# Fitting an antibody Fv to a Sphingomonadales copper-binding protein

This site on a Sphingomonadales copper-binding protein posed a mixed chemical problem. Small residues offered little to grip beyond backbone and hydroxyl groups, while acidic side chains lay beside a nonpolar patch of tryptophan, proline and methionine. All structures and binding effects here were computed rather than measured.

Target sequence: MNSLFKSSIPLAATLFVLSACNDSQTAPEADATATNSAIDGMDETQAAPAIVKAKSTGTITAIDTTAGTVTLDHAAIPEVEWPAMTMGFAADPALLDDVQVGDKVAFDVEITGSSGKVTAITKQ

Starting Fv: VH: QVQLVQSGAELKKPGASVKLSCKASGYKYTGSSFSWVKQATGQGLEWIGEIVLALGLTYYNEKFKGRATLTADKSTSTAYMELRSLRSEDSAVYFCARFFIYSNEWIWGTGTTVTVSS VL: DIQMTQSPSSLSASVGDRVTITCKASDHIYNQLAWYQQKPGQAPRLLISGIPGSMTGVPSRFSGSGTGKDYTLTISSLQPEDFATYYCQQDFEPPSTFGGGTKVEIK

Structure prediction before any mutation:
Amino acid sequence: MNSLFKSSIPLAATLFVLSACNDSQTAPEADATATNSAIDGMDETQAAPAIVKAKSTGTITAIDTTAGTVTLDHAAIPEVEWPAMTMGFAADPALLDDVQVGDKVAFDVEITGSSGKVTAITKQ
Amino acid sequence: QVQLVQSGAELKKPGASVKLSCKASGYKYTGSSFSWVKQATGQGLEWIGEIVLALGLTYYNEKFKGRATLTADKSTSTAYMELRSLRSEDSAVYFCARFFIYSNEWIWGTGTTVTVSS
Amino acid sequence: DIQMTQSPSSLSASVGDRVTITCKASDHIYNQLAWYQQKPGQAPRLLISGIPGSMTGVPSRFSGSGTGKDYTLTISSLQPEDFATYYCQQDFEPPSTFGGGTKVEIK
């Protein structure tokens, strides 16, 4: 969905949007990765949900390749103000072929709302 | 004990606006989101939208796009939902819910009744 | 958008019965599903967050299972306080969506 929208936005407004997302200290790339172009005046299309891209490290505590999930005891993810904690993430099963429970990993994650999908995972 | 305290009942005429509030009392962590959910009498639950406090990102159900605006004040742990151009079908109980990432749970407010009648 | 199809819409059961309620997602939700109990005049109460999951303070007779698109809430031995309406919710991607609800009534 999302957020779309409305009142879209020249390139200068992109910088403004980054500032406006900053209720404290907003990670700028959230809007820089948005592929939805200007919505104002031209376009009433559905925008894809905003995705926050982040990186972290952690220890794998569970893998379920049938469900496509990996549970990580991970370091904080300050981009979304998530503390260090144990949390389950979606992951394509193929990413999980070369890791096992107990592995220490670095991972890339795409966060939408309160959920995350691991997009890369590397044993340390 | 964490509670979500929602603003009081509202009686509105068609075409008016309403702004509802939802304050998380007893807890000040800001690393999660507020969601808003509509339930008309005798009906199921319908998600309106979500605001992620860390980045101010908002997500809306298309059904409410253009009429609903979600905002929040991190310093007071308070979320707001403004619904404009009210119609009789907007009469419902409106719940807020907050995900508390430390406890991995959704906590719900007690709801605010909005009645829209001529 | 991911739709949640919940069944049955209602059921009648006796105390002690085993009750199952199903939700089918229109796309994979990677076990990112919650189950709620709601009694009249009250907010929904979270029973299960994530699959498989157990929640502190929720009786062990409630369990969630499933994977991919197909999920089940089981009440292993129905108690008098369990007569309520139950909802599933996917929170994998916006817009978050709920199942239509299952009203569990006394037989």
């Amino acid at each position: 969905m999302n957020s779309l929208f409305k009142s879209s936005i020249p390139l200068a407004a992109t910088l403004f949007v980054l500032s406006a997302c900053n209720d404290s200290q907003t990670a700028p790339e959230a809007d820089a990765t948005a592929t939805n172009s200007a919505i104002d005046g031209m376009d009433e299309t559905q925008a894809a949900p905003a995705i926050v891209k982040a990186k972290s490290t952690g220890t794998i505590t569970a893998i379920d390749t049938t469900a496509g999930t990996v549970t990580l005891d991970h370091a904080a993810i300050p981009e979304v103000e998530w503390p260090a904690m144990t949390m389950g993430f979606a992951a394509d099963p193929a990413l999980l072929d070369d890791v096992q429970v107990g592995d220490k990993v670095a991972f890339d994650v795409e966060i939408t709302g309160s959920s995350g999908k691991v997009t890369a995972i590397t044993k340390q | 004990q964490v509670q979500l305290v929602q603003s009081g009942a509202e009686l509105k005429k068609p075409g008016a606006s309403v702004k509802l509030s939802c304050k998380a009392s007893g807890y000040k962590y800001t690393g999660s989101s507020f969601s808003w959910v509509k339930q008309a009498t005798g009906q199921g639950l319908e998600w309106i939208g979500e605001i992620v406090l860390a980045l101010g990102l908002t997500y809306y159900n298309e059904k409410f796009k253009g009429r609903a605006t979600l905002t929040a004040d991190k310093s007071t742990s308070t979320a707001y939902m403004e619904l404009r151009s009210l119609r009789s079908e907007d009469s419902a109980v409106y719940f807020c819910a907050r995900f508390f990432i430390y406890s991995n749970e959704w906590i719900w407010g007690t709801g605010t009744t909005v009645t829209v009648s001529s | 958008d991911i739709q949640m199809t919940q069944s049955p819409s209602s059921l009648s059961a006796s105390v002690g019965d085993r009750v199952t309620i199903t939700c089918k997602a229109s796309d994979h939700i990677y076990n990112q599903l919650a189950w709620y109990q709601q009694k009249p005049g009250q907010a929904p109460r979270l029973l299960i967050s994530g699959i498989p999951g157990s929640m502190t303070g929720v009786p062990s007779r409630f369990s969630g299972s499933g994977t991919g698109k197909d999920y089940t809430l089981t009440i292993s031995s129905l108690q008098p306080e369990d007569f309520a309406t139950y909802y599933c919710q996917q929170d994998f991607e916006p817009p978050s969506t709920f199942g239509g609800g299952t009203k569990v009534e006394i037989k």

Numbering is sequential along each chain, with binder residues marked VH or VL. Initially, VH faced target Pro49, Ala50, Val80–Met85 and Thr112–Ser114, while VL reached target Thr66–Gly68 and Ala90.

## 1. VH L55T/I101L/Y102P

Following VH L55T/I101L/Y102P, the complex was predicted to be more stable, and this variant became the current lead. In a new pose, VH Thr55 met target Val80, where leucine had only grazed target Val52 and Glu79. In CDR-H3, Leu101 kept isoleucine's contacts with target Trp82 and Met85 and added Met87, while VH Pro102 lost tyrosine's contact with target Pro83. Better nonpolar fit may have helped, but no replacement was isolated.

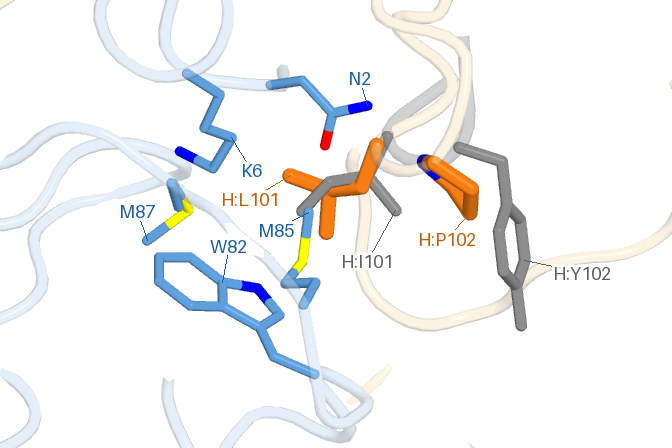
VH I101L/Y102P near target Trp82, Met85 and Met87, with old side chains gray, new ones orange and target residues blue. Throughout, dashed lines are the polar contacts of just the one model drawn; the text follows the consensus of the predictions, so the two can differ.

## 2. VH S103T and VL N31L/P52V

Carrying VH S103T and VL N31L/P52V, the Fv was predicted to bind like the current lead, which was retained. VL Leu31 rested against target Ala67 more fully than asparagine had, and VL Tyr30 gained a hydrogen bond to target Asp92. The other two positions made no lasting contact before or after.

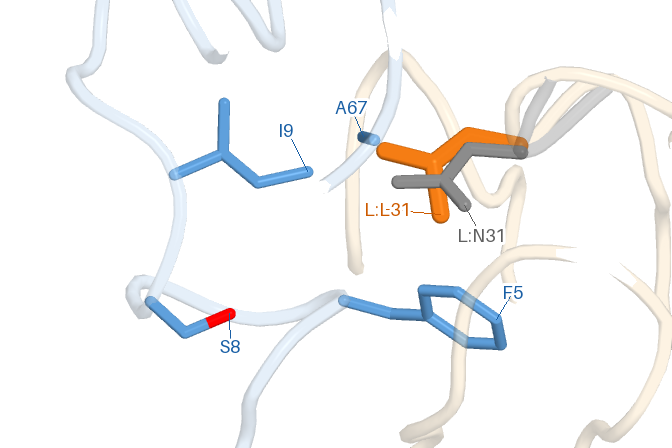
VL N31L with target Phe5, Ile9 and Ala67.

## 3. VH F99L and VL I51L

Checked in silico, VH F99L with VL I51L looked like an upgrade and was carried forward. As the pose shifted, VH Leu99 lay against target Ser114, whereas phenylalanine had touched target Lys6. VL residue 51 stayed off the interface. VL contacts with target Asp92 and Ala67 also formed, but similar ones had brought no gain in variant 2.

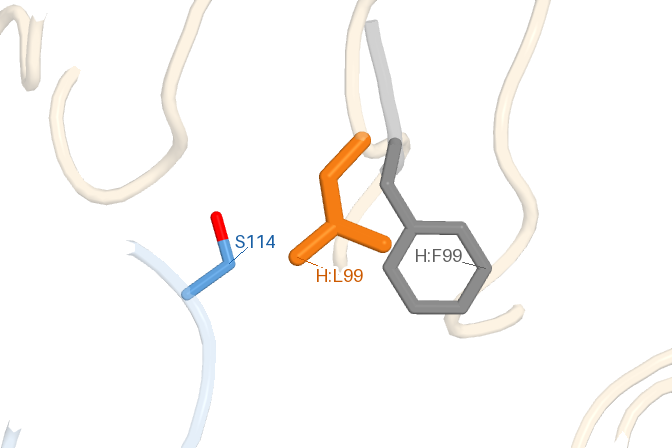
VH F99L beside target Ser114.

## 4. VH L57G/L99G/L101W

VH L57G/L99G/L101W strongly disfavored predicted binding and was dropped. The glycines lost the leucine contacts with target Ala50 and Ser114. VH Trp101 reached target Pro83 as well as Trp82 and Met85 in a changed pose. Stripping away two side chains plausibly cost packing, though the bulky indole could also have been responsible.

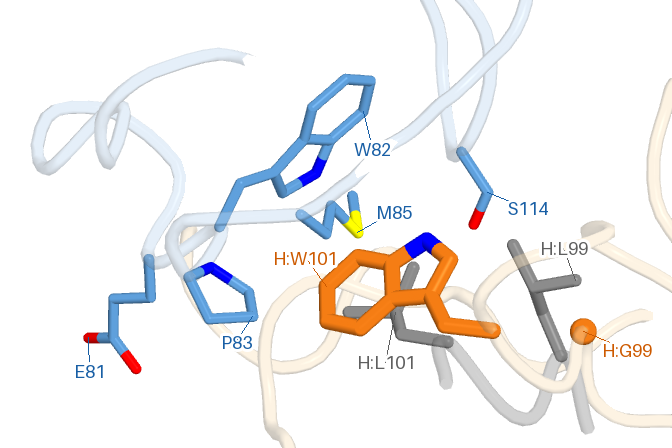
VH L99G/L101W with target Trp82, Pro83, Met85 and Ser114.

## 5. VH G31S/L101P and VL Y30F

Following VH G31S/L101P and VL Y30F, the modelled complex was much less stable, so the current lead stood. VH Ser31 touched target Glu81 and Trp82 but lacked glycine's backbone hydrogen bond to the latter. VH Pro101 exchanged target Met85 for Ser114. Without a hydroxyl, VL Phe30 stayed on target Gly68 and Ala90 but lost hydrogen bonds to Asp92 and Lys117.

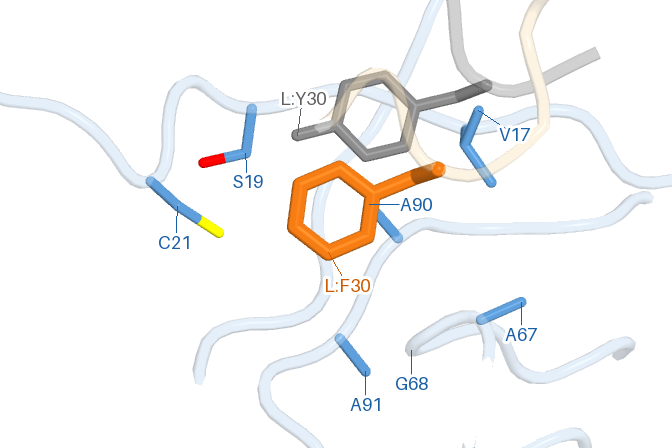
VL Y30F near target Ala67, Gly68 and Ala90.

## 6. VH E50M/Y59M and VL F92L

With VH E50M/Y59M and VL F92L, the Fv was expected to bind far worse than the current lead and was set aside. In CDR-H2, Tyr59 had covered target Pro49, Ala50, Thr112 and Gly113, hydrogen bonding to the backbone of Ala50 and Gly113. Methionine merely brushed target Ala50, probably the main loss. VH Met50 settled against target Gly113, and VL Leu92 lost phenylalanine's contact with target Ala90.

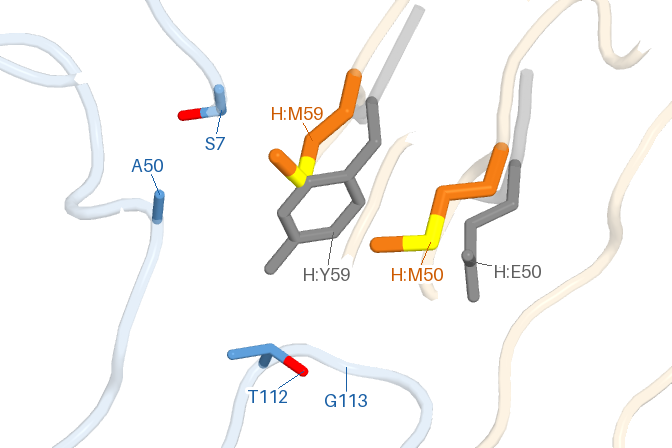
VH E50M/Y59M with target Ala50, Thr112 and Gly113.

## 7. VH W106R and VL P52S/D91T

In silico, VH W106R with VL P52S/D91T looked like an improvement and became the current lead. VH Arg106 lost tryptophan's faint contact with target Ser114, VL residue 52 remained unengaged, and VL Thr91 skimmed target Ser115 as aspartate had. The pose changed, but these contacts did not explain the gain.

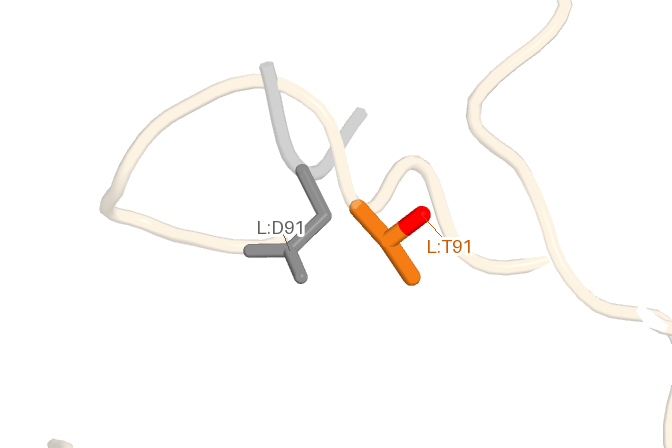
VL D91T, with no target residue near enough to draw.

## 8. VH T30P/V52L/A54G

VH T30P/V52L/A54G had a neutral influence on predicted binding and was not kept. VH Leu52 met target Gly113 as valine had, while VH Pro30 lost a marginal contact with target Glu81. Lacking alanine's methyl, VH Gly54 left target Val80 and only grazed Glu81, a loss apparently tolerated in this combination.

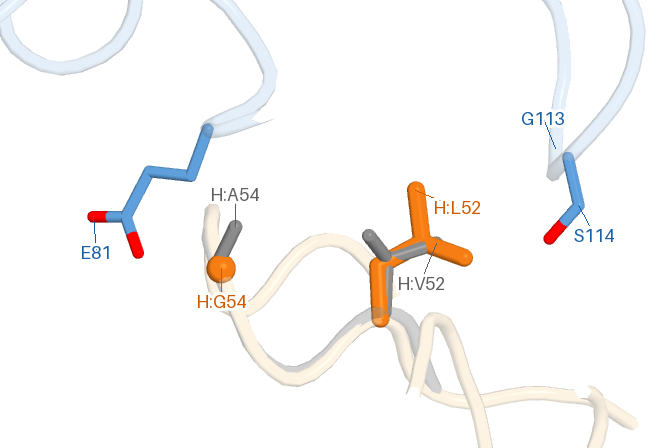
VH V52L/A54G near target Glu81, Gly113 and Ser114.

## 9. VH E50D and VL E93K/P94I

After VH E50D and VL E93K/P94I, the computed complex was far less stable, and the variant was discarded. VH Asp50 lost glutamate's hydrogen bond to target Ser114, perhaps because it was one carbon shorter. In the altered pose, VL Lys93 reached target Ile9 and VL Ile94 added target Pro49 to Thr112. The CDR-L3 charge reversal or lost proline rigidity may also have hurt.

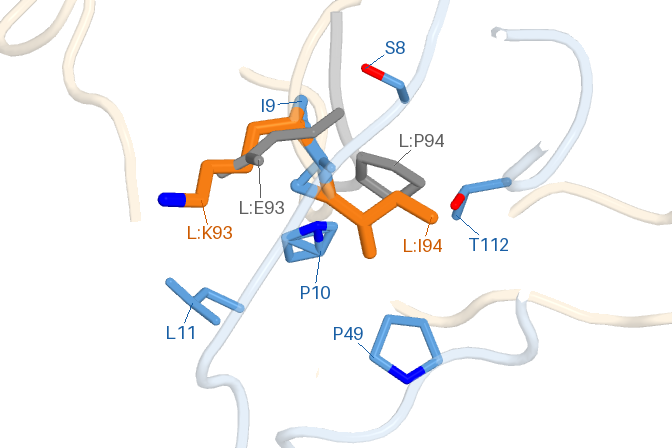
VL E93K/P94I with target Ile9, Pro49 and Thr112.

## 10. VH T30P/S33Y and VL N31L

Carrying VH T30P/S33Y and VL N31L, the Fv was predicted to bind about as well as the current lead, which stayed. VH Tyr33 traded serine's hydrogen bond to target Ser114 for bonds to Trp82 and the Gly113 backbone. VH Pro30 met target Pro83, and VL Leu31 leaned on target Ala67 and Thr69. The added contacts brought no evident advantage.

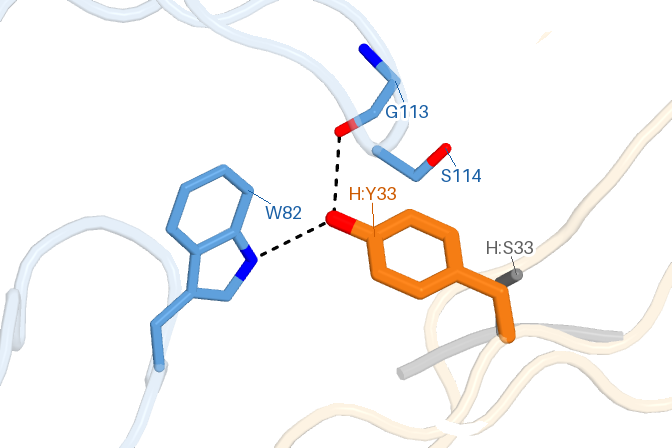
VH S33Y among target Trp82, Gly113 and Ser114.

## 11. VH L57E/Y59E and VL E93D

Checked computationally, VH L57E/Y59E with VL E93D looked like a large downgrade and was rejected. Both VH glutamates touched target Ala50, but tyrosine's backbone hydrogen bonds and wider coverage vanished. Carboxylates probably suited this uncharged surface poorly. VL Asp93 lost only a glancing contact with target Ala32.

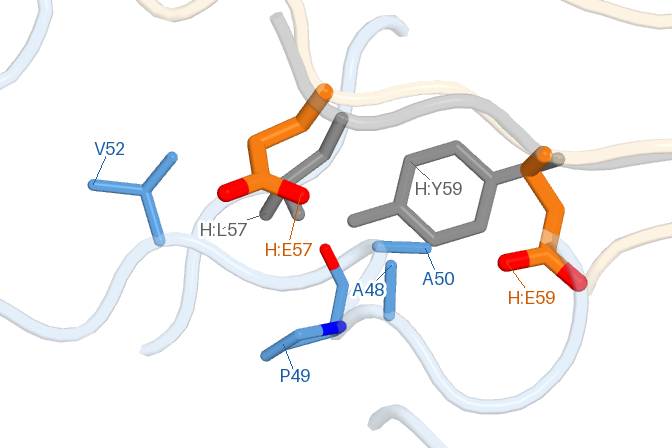
VH L57E/Y59E beside target Pro49 and Ala50.

## 12. VH S32D/T55L/L101P

VH S32D/T55L/L101P disfavored modelled binding, leaving the current lead unchanged. Restoring VH Leu55 loosened contact with target Val80, and VH Pro101 kept target Trp82 but lost Pro83 and Met85. As in variant 5, proline seemed too compact to span this patch. VH residue 32 remained unengaged.

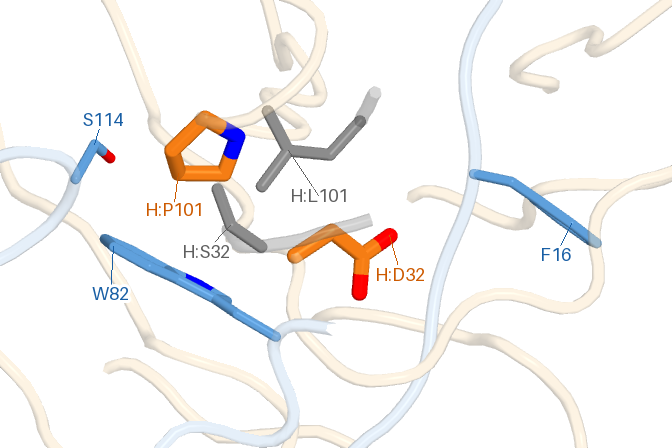
VH S32D/L101P with target Trp82 and Ser114.

## 13. VH S32Y/Y59F and VL D27A

Following VH S32Y/Y59F and VL D27A, the complex was predicted to be much less stable, and none was adopted. VH Phe59 still touched target Ala50 and Gly113 but lost the hydrogen bonds, along with target Pro49 and Thr112. VH Tyr32 gained target Trp82, and VL residue 27 stayed out of contact. This suggested, without isolating it, that the VH Tyr59 hydroxyl mattered.

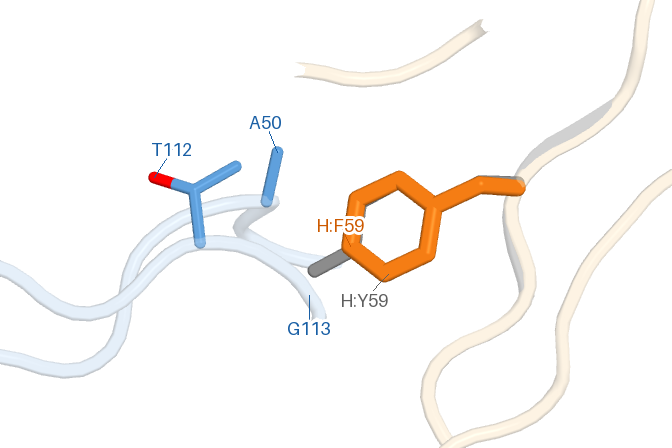
VH Y59F with target Ala50, Thr112 and Gly113.

## 14. VH A54Y and VL D27K/Y30D

Bearing VH A54Y and VL D27K/Y30D, the Fv was predicted to bind far worse than the current lead and was dropped. It could not be placed reliably, so its contacts were unknown. Tyrosine might have crowded target Val80 and Glu81, where VH Ala54 had fitted, and VL Y30D removed the ring that had covered target Gly68 and Ala90.

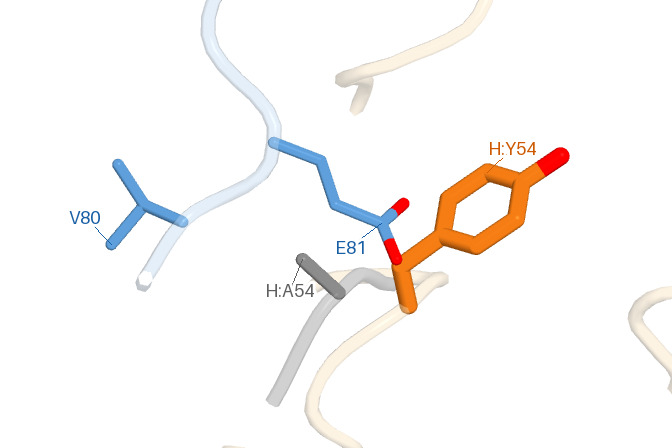
VH A54Y overlaid on the earlier pose, beside target Val80 and Glu81.

## The resulting design and what the target favored

Variant 7 was best overall, with a confidently modelled interface and far better predicted binding than the start. It carried VH L55T/F99L/I101L/Y102P/W106R and VL I51L/P52S/D91T.

Final Fv: VH: QVQLVQSGAELKKPGASVKLSCKASGYKYTGSSFSWVKQATGQGLEWIGEIVLATGLTYYNEKFKGRATLTADKSTSTAYMELRSLRSEDSAVYFCARLFLPSNERIWGTGTTVTVSS VL: DIQMTQSPSSLSASVGDRVTITCKASDHIYNQLAWYQQKPGQAPRLLISGLSGSMTGVPSRFSGSGTGKDYTLTISSLQPEDFATYYCQQTFEPPSTFGGGTKVEIK

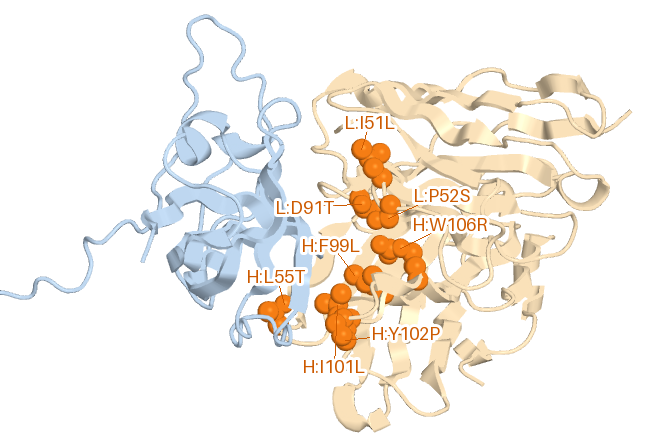
The final complex, with the target pale blue, the binder pale orange and side chains differing from the start as orange spheres.

Because replacements came in groups, preferences at single positions remained inferences. The predictions most consistently favored tyrosine at VH 59, supplying a ring and a hydroxyl to target Ala50 and Gly113. They also favored leucine at VH 101, beside VH Pro102, over target Trp82, Pro83 and Met85. Polar VH Glu50 and Ser33 bonded to target Ser114, and framework VH Lys74 paired with target Glu81. Small VH Ala54 and Thr55 suited target Val80, nonpolar VH Leu57 suited target Ala50, and aromatic VL Tyr30 and Phe92 covered target Ala90.

The predictions disfavored combinations that replaced VH Tyr59, VH Glu50 or VL Tyr30, put glycine at VH 57 and 99, placed proline or tryptophan at VH 101, or added bulk at VH 54. Extra contacts alone did not ensure better predicted binding.